Substitutions in a nanobody modelled against a bacterial cytotoxin

The target was a bacterial cytotoxin with the sequence: MRMARTKLFKKDYKELPKTVQGKFKKKIVLFIGDIKHPSLRVKKMKGNTGVWEASVDMFYRFTFEIHPDHYILRRIGPHDRVLRNP

The starting nanobody, numbered sequentially rather than by an antibody scheme, was: QVQLQESGGGLVQAGGSLRLSCAASGNTSSINRTGWYRQAPGKERELVAGITSSDNTIYADSVKGRFTISRDNAKNTVYLQMNSLKPEDTAVYYCAVQARRGGSYHDEKDYWGQGTQVTVSS

Predicted complex (target, then binder):
């Protein structure tokens, strides 16, 4: 399964603390291997057709779309910001 | 492996202050992050403030400048100092930690307190 990243995701990622960037790198490996892993806490978002959210840690989340042959990473950042602007 | 005891909630008038405490026991050296969440009636639980083991902090926009999170490592306690309280801060406040599990499989696990009521009257 391939991944694409939006321009907003790339900007969001650069703004993260380096420690959070490191955690995301570990989480994305887990995500590719098993999207249903309990620590990812993947949920479908209400009010946004086709958008999902997953956990980096208790403070940071990312959003994504599921396509037949790839994922599109949309946003990453603090919980409040990501949920308001998926 | 981690137990949390919340305290410091109560009734306070608008403009007042409260300090919430979250005392951790058990395998406290495994705690990587501590957060305060709140949930008002009919609303979803939201992150209010968080602190990492290296003292990096994060705040919800609605509380920046009014709330301060801090840690006392000698007491294994995280505090939320809430100043300039508003009626919209009324909620059950929950302490939560993310800590490493013991054993060979190493995902972080969330541990939650039972919550403490904060009520801000006008």
């Amino acid at each position: 399964m391939r991944m694409a990243r939006t321009k907003l995701f790339k900007k969001d990622y650069k703004e993260l603390p380096k420690t959070v960037q490191g955690k995301f790198k570990k989480k994305i490996v887990l995500f590719i291997g098993d999207i249903k892993h309990p620590s990812l806490r993947v949920k479908k978002m209400k009010g946004n057709t086709g958008v999902w959210e997953a956990s980096v840690d208790m403070f940071y989340r990312f959003t994504f779309e599921i396509h037949p042959d790839h994922y599109i990473l949309r946003r990453i950042g603090p919980h409040d910001r990501v949920l308001r602007n998926p | 492996q981690v137990q949390l005891q919340e305290s410091g909630g109560g009734l306070v008038q608008a403009g007042g202050s409260l300090r919430l405490s979250c005392a951790a026991s058990g395998n406290t050296s495994s705690i990587n992050r501590t957060g305060w969440y709140r949930q008002a009636p009919g609303k979803e639980r939201e992150l209010v403030a968080g602190i990492t083991s290296s003292d990096n902090t994060i705040y919800a926009d609605s509380v920046k400048g009014r709330f301060t999170i801090s840690r006392d490592n000698a007491k294994n306690t995280v505090y939320l100092q809430m100043n300039s309280l508003k009626p919209e801060d009324t909620a059950v406040y929950y302490c939560a930690v993310q800590a490493r599990r013991g054993g060979s499989y190493h995902d972080e696990k969330d541990y939650w307190g039972q919550g403490t009521q904060v009520t801000v009257s006008s």

All structures and binding changes were computed predictions, not laboratory measurements.

1. The first mutant was Q98E+E108L. Binder Q98 had lain against target M58 and hydrogen-bonded to its backbone, while E108, also in CDR3, had formed a salt bridge with target K23. The result was a large predicted loss, and the starting design remained the template. No reliable complex emerged, possibly because target K23 lost its acidic partner while still close to the positive binder R33.

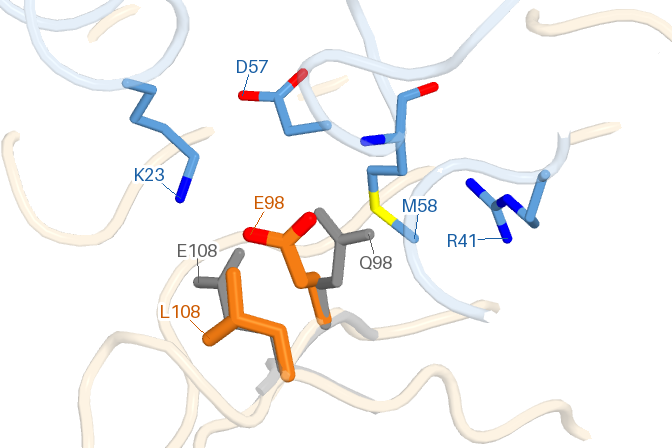
Q98E+E108L overlaid on the template's pose near target K23, R41, D57 and M58, with old side chains gray, new ones orange and target residues blue. Throughout, dashed lines are the polar contacts of just the one model drawn; the text follows the consensus of the predictions, so the two can differ.

2. In I51Y+T52V+Q98N+D107G, the two CDR2 residues had only grazed target F59, Q98 had bonded to the target M58 backbone, and D107 had hydrogen-bonded to target H37. This mutant was far inferior to the template by the score. Its placement was uncertain; the shorter asparagine may have missed the backbone bond, but any of the substitutions could have been responsible.

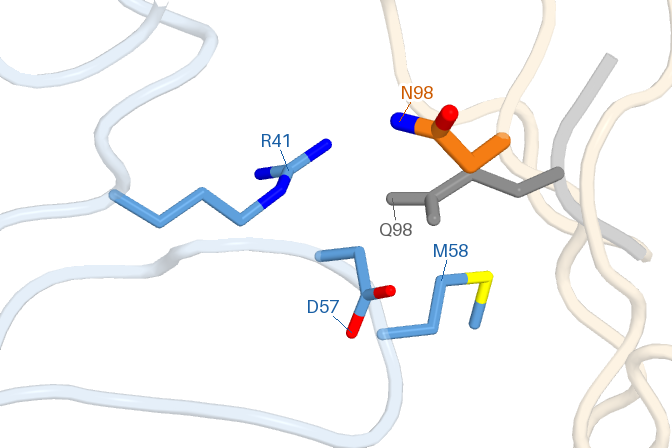
Q98N with target R41, D57 and M58.

3. N32E+R33H+N56K+Q98E altered all three binder loops. N32 and N56 had lacked stable contacts, and Q98 had engaged target M58. R33 had rested on target D57, M58 and F59, pairing with D57 but lying near the like-charged K23. The predicted effect was positive, and the mutant became the template.

In a shifted pose, binder E32 formed a salt bridge with target K23, H33 retained the packing of R33, and K56 brushed target F59. Binder E98 kept the backbone bond and paired with target R41, despite approaching the acidic D57. Binder L47 moved from target F59 to M58, I58 exchanged target Y60 for H79, T52 settled on target F59, and Y37 lost its bond to target M58. Better charge matching plausibly explained the gain, although no substitution was isolated.

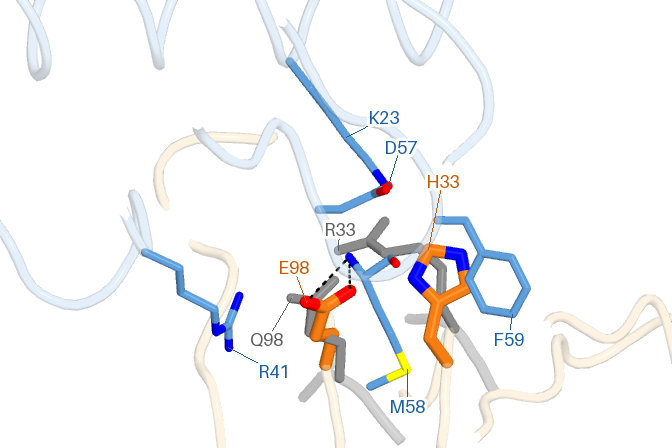
R33H+Q98E with target K23, R41, D57, M58 and F59.

4. E32Y+E108Y replaced the two glutamates that had formed salt bridges with target K23. It greatly underperformed the template in silico. No dependable binding mode was found, probably because neutral, bulky tyrosines could not balance the lysine's charge.

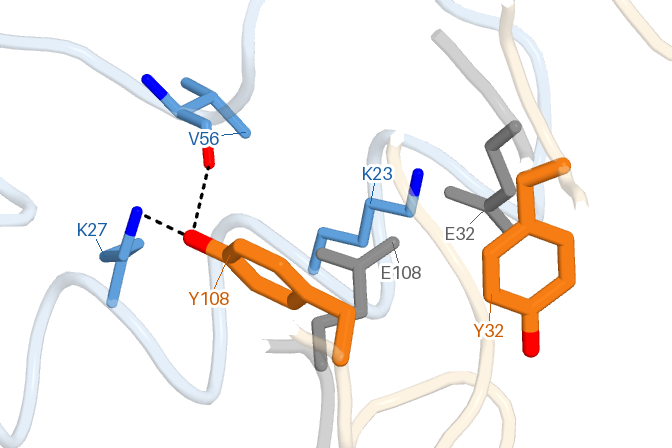
E32Y+E108Y with target K23, K27 and V56.

5. I51Y alone changed a CDR2 residue that had made marginal contact with target F59. It was expected to reduce affinity sharply relative to the template. The complex could not be modelled with confidence, suggesting that the aromatic ring crowded or reshaped CDR2. The same substitution may have contributed to the loss in mutant 2.

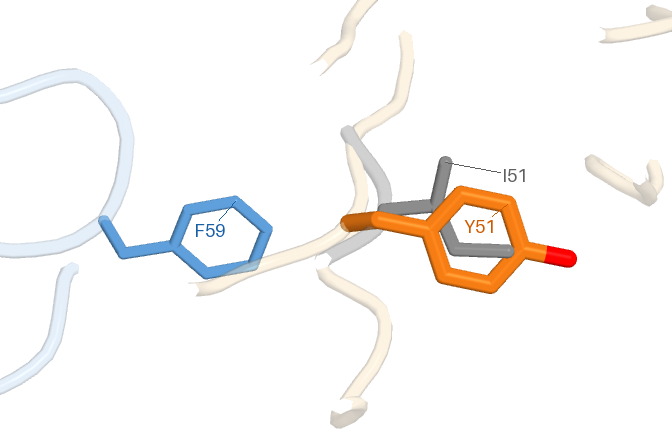
I51Y overlaid on the template's pose beside target F59.

6. T52I+Y59L also lay in CDR2, where T52 had leaned on target F59 and binder Y59 had skimmed target H79 and D80. A large predicted loss followed. The nanobody had no convincing placement, and the earlier contacts did not reveal which substitution was responsible.

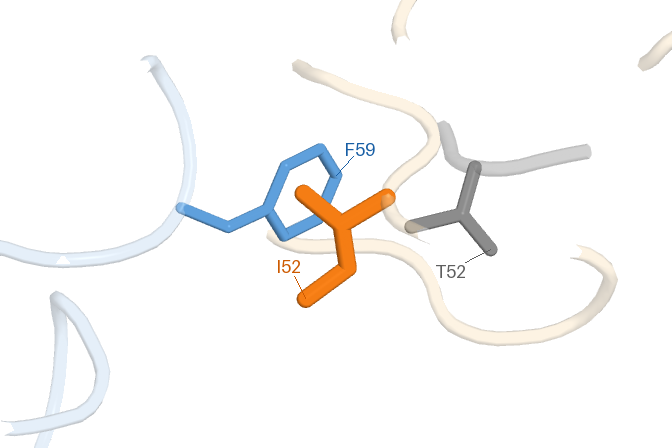
T52I overlaid on the template's pose beside target F59.

7. I58L+E108L replaced an isoleucine lying against target F59 and H79, and a glutamate that had both touched and paired with target K23. The mutant was superior by the score and became the template. Binder L58 kept the same partners and L108 still lay along target K23, although binder Y105 and H106 lost their packing against target T19 and K26, respectively. Unlike in mutant 1, binder E32 was available to balance the lysine, which probably freed position 108 to cover its aliphatic stem. The contributions of the two leucines were not separated.

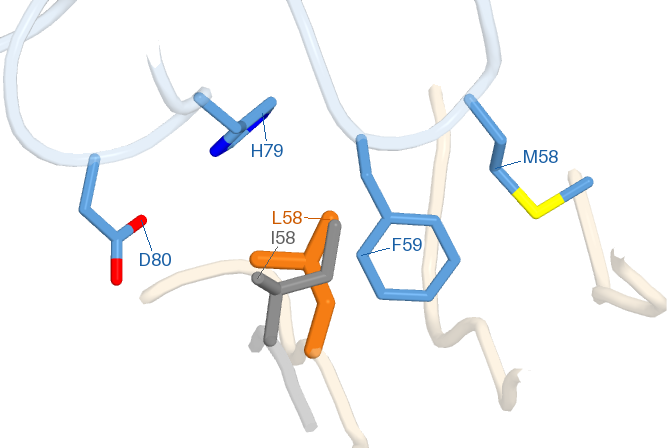
I58L with target M58, F59, H79 and D80.

8. H33P+T34S affected CDR1, where H33 had covered target D57, M58 and F59, and T34 had just reached M58. The predicted effect was strongly negative. No trustworthy pose resulted; proline may have both removed the histidine's packing and distorted the backbone, though serine could also have contributed.

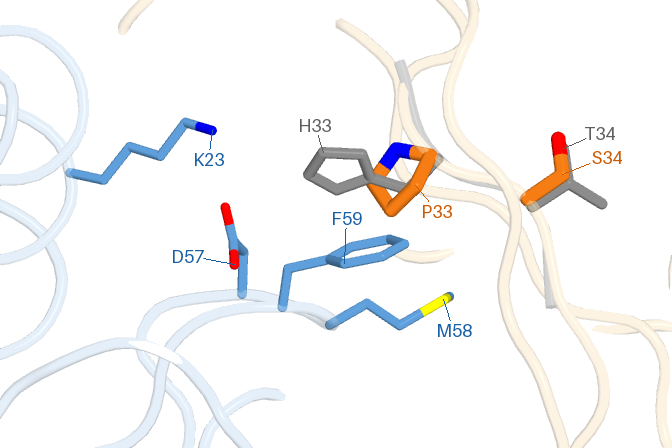
H33P+T34S overlaid on the template's pose near target K23, D57, M58 and F59.

9. G35N+D110P changed a glycine at the edge of target M58 and an aspartate paired with target R41. The mutant underperformed the template by a wide margin in silico. Its binding mode was unresolved, with the lost salt bridge, a constrained CDR3 and crowding at position 35 all plausible causes.

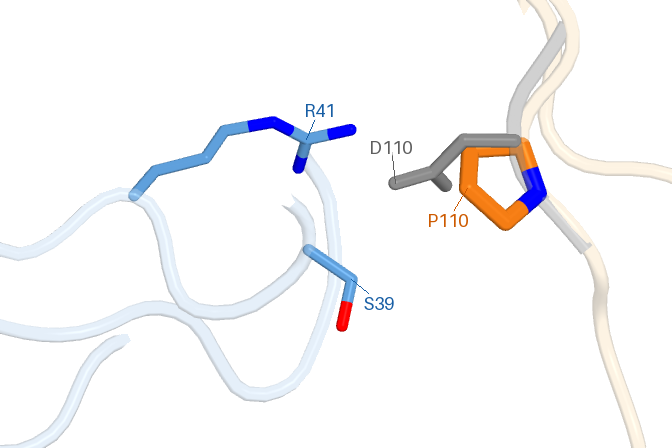
D110P overlaid on the template's pose near target S39 and R41.

10. In E98R+D110G, both original residues had formed salt bridges with target R41, and E98 had also contacted target D57 and M58. The pair was expected to reduce affinity greatly. No reliable interface formed, most likely because target R41 lost both acidic partners and faced another arginine.

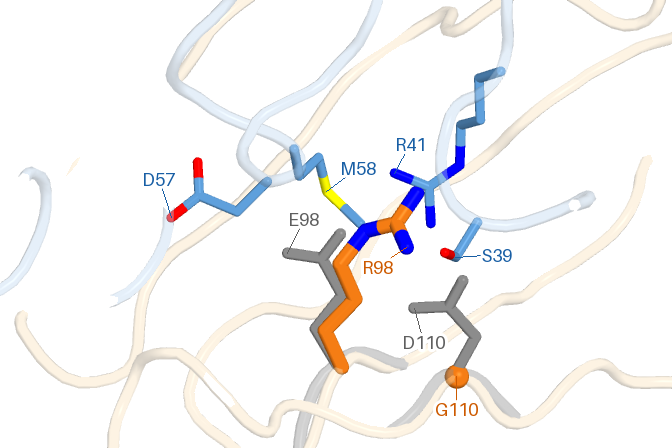
E98R+D110G overlaid on the template's pose near target S39, R41, D57 and M58.

11. H33R+L58I+Y105S+L108I restored two starting residues and altered two in CDR3. H33 had contacted target D57, M58 and F59, and L58 target F59 and H79, while Y105 had grazed target K23 and L108 had rested on it. The mutant was far inferior by the score. It could not be placed securely; renewed repulsion between binder R33 and target K23 was one possible reason among several.

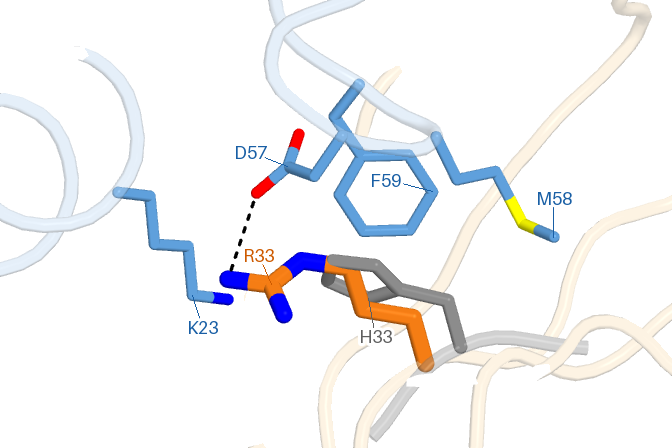
H33R with target K23, D57, M58 and F59.

12. In H33T+K56W+A96R+H106N, H33 had covered target D57 to F59, and H106 had lain on the target helix at T19 and G22. K56 and A96 had lightly touched target F59 and M58, respectively. The predicted loss was large. No credible complex was obtained, perhaps because a long, charged arginine fitted poorly beside the methionine, or because the histidines' packing was lost.

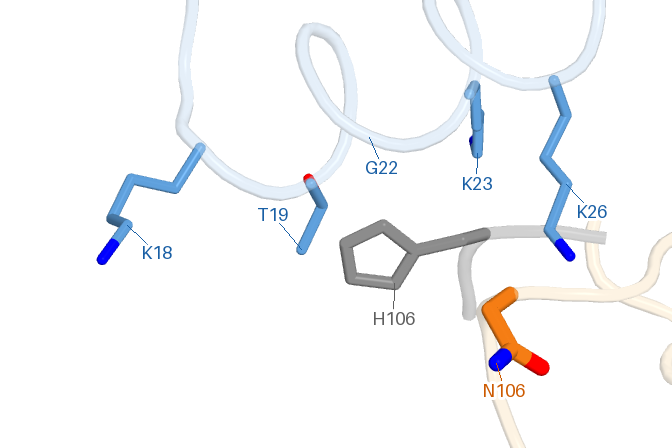
H106N overlaid on the template's pose near target K18, T19, G22, K23 and K26.

13. G35S+T52N replaced a glycine that had scarcely met target M58 and a threonine set against target F59. Relative to the template, the predicted effect was strongly negative. The pose was uncertain. As in mutant 9, position 35 may have lacked room for a side chain, but it was never changed alone.

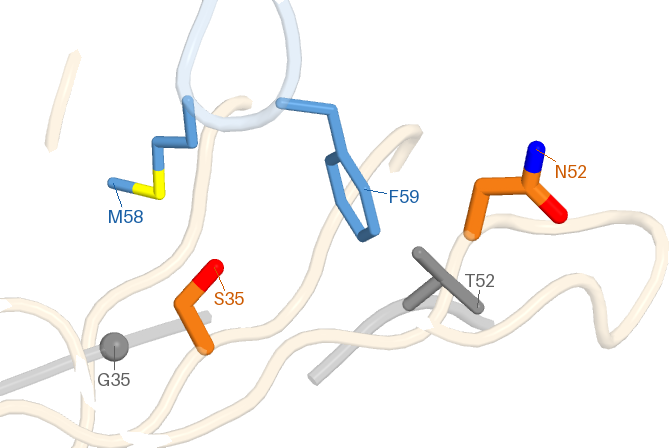
G35S+T52N with target M58 and F59.

14. A96V enlarged a residue at the base of CDR3 that had only just reached target M58. The substitution was expected to enhance affinity, and the mutant became the template. V96 now packed against the methionine, and binder L47 gained contact with target H79. Valine's two extra methyl groups probably filled a small hydrophobic space, one unlikely to suit the arginine of mutant 12.

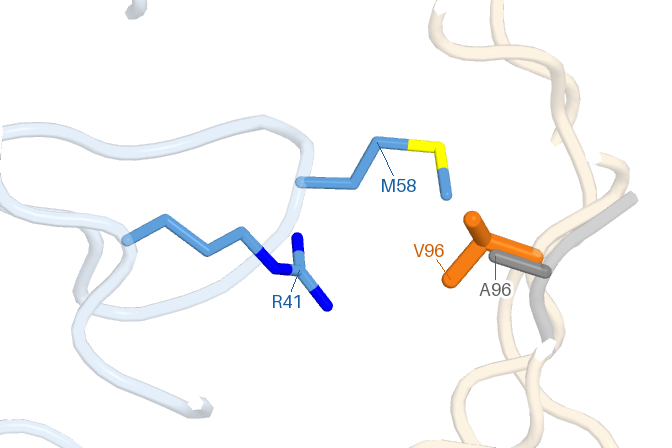
A96V with target R41 and M58.

15. G102P changed a CDR3 glycine with no persistent target contact. Predicted binding was essentially unchanged, and the template was retained. Proline made no lasting contact either, suggesting that this part of the loop tolerated stiffening without benefiting from it.

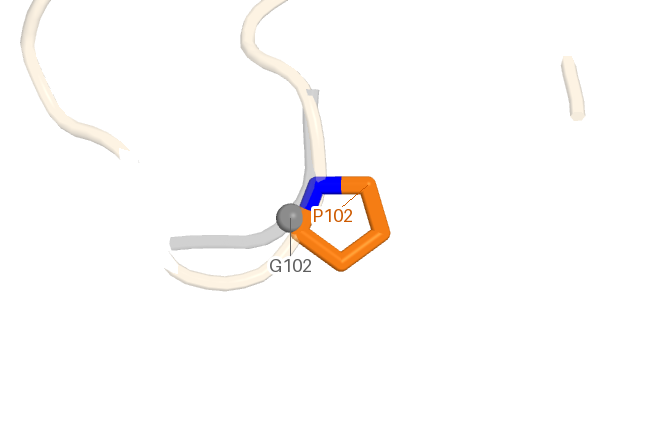
G102P, with no target residue near enough to be drawn.

16. T52G removed a side chain that had rested on target F59. The mutant was comparable to the template by the score and was not adopted. Glycine kept only a glancing contact, so the threonine's packing appeared dispensable. The losses in mutants 2, 6 and 13 therefore more likely arose from the residues introduced here or from the accompanying substitutions.

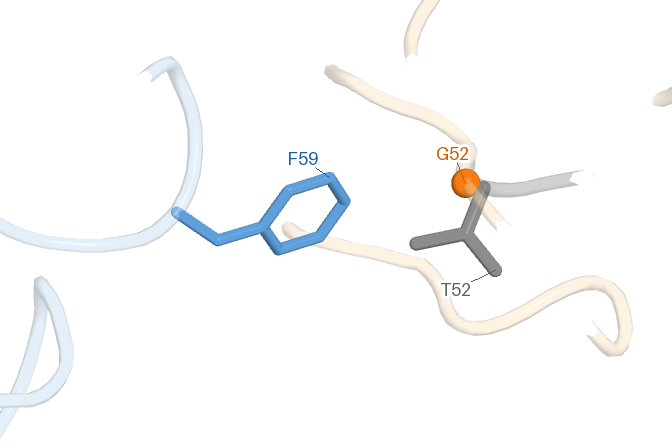
T52G with target F59.

The best design was mutant 14, which carried N32E+R33H+N56K+I58L+A96V+Q98E+E108L and far outperformed the starting nanobody in silico, with a confidently modelled interface. Its sequence was: QVQLQESGGGLVQAGGSLRLSCAASGNTSSIEHTGWYRQAPGKERELVAGITSSDKTLYADSVKGRFTISRDNAKNTVYLQMNSLKPEDTAVYYCVVEARRGGSYHDLKDYWGQGTQVTVSS

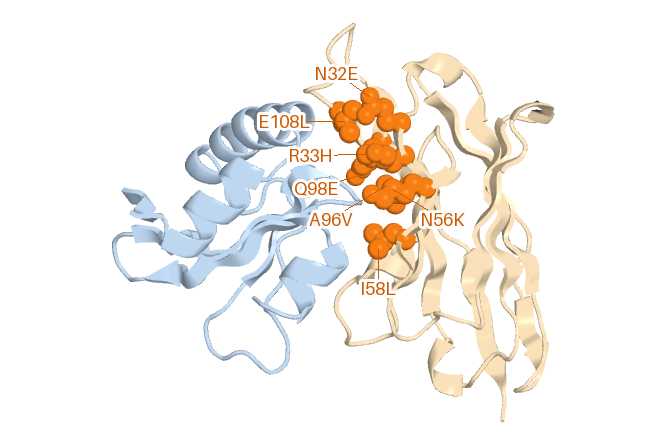
The whole final complex, with the target pale blue, the binder pale orange and side chains differing from the start as orange spheres.

Overall, the predictions favored close packing around target M58, F59 and H79, supplied by binder H33 and medium-sized aliphatic residues at 47, 58 and 96. Of the adopted substitutions, only A96V showed its benefit in isolation. Around this core they favored acids facing basic target residues: binder E32 for K23, E98 and D110 for R41, and the unvaried framework D61 for R84. Binder L108 suited target K23 when E32 was present, and H106 rested on the same helix. The predictions argued against leaving target K23 or R41 without an acidic partner, and against tyrosine at binder position 51. Less certainly, since these came only in combination, they disfavored arginine at 33, 96 or 98, proline at 33 or 110, and replacing glycine at 35.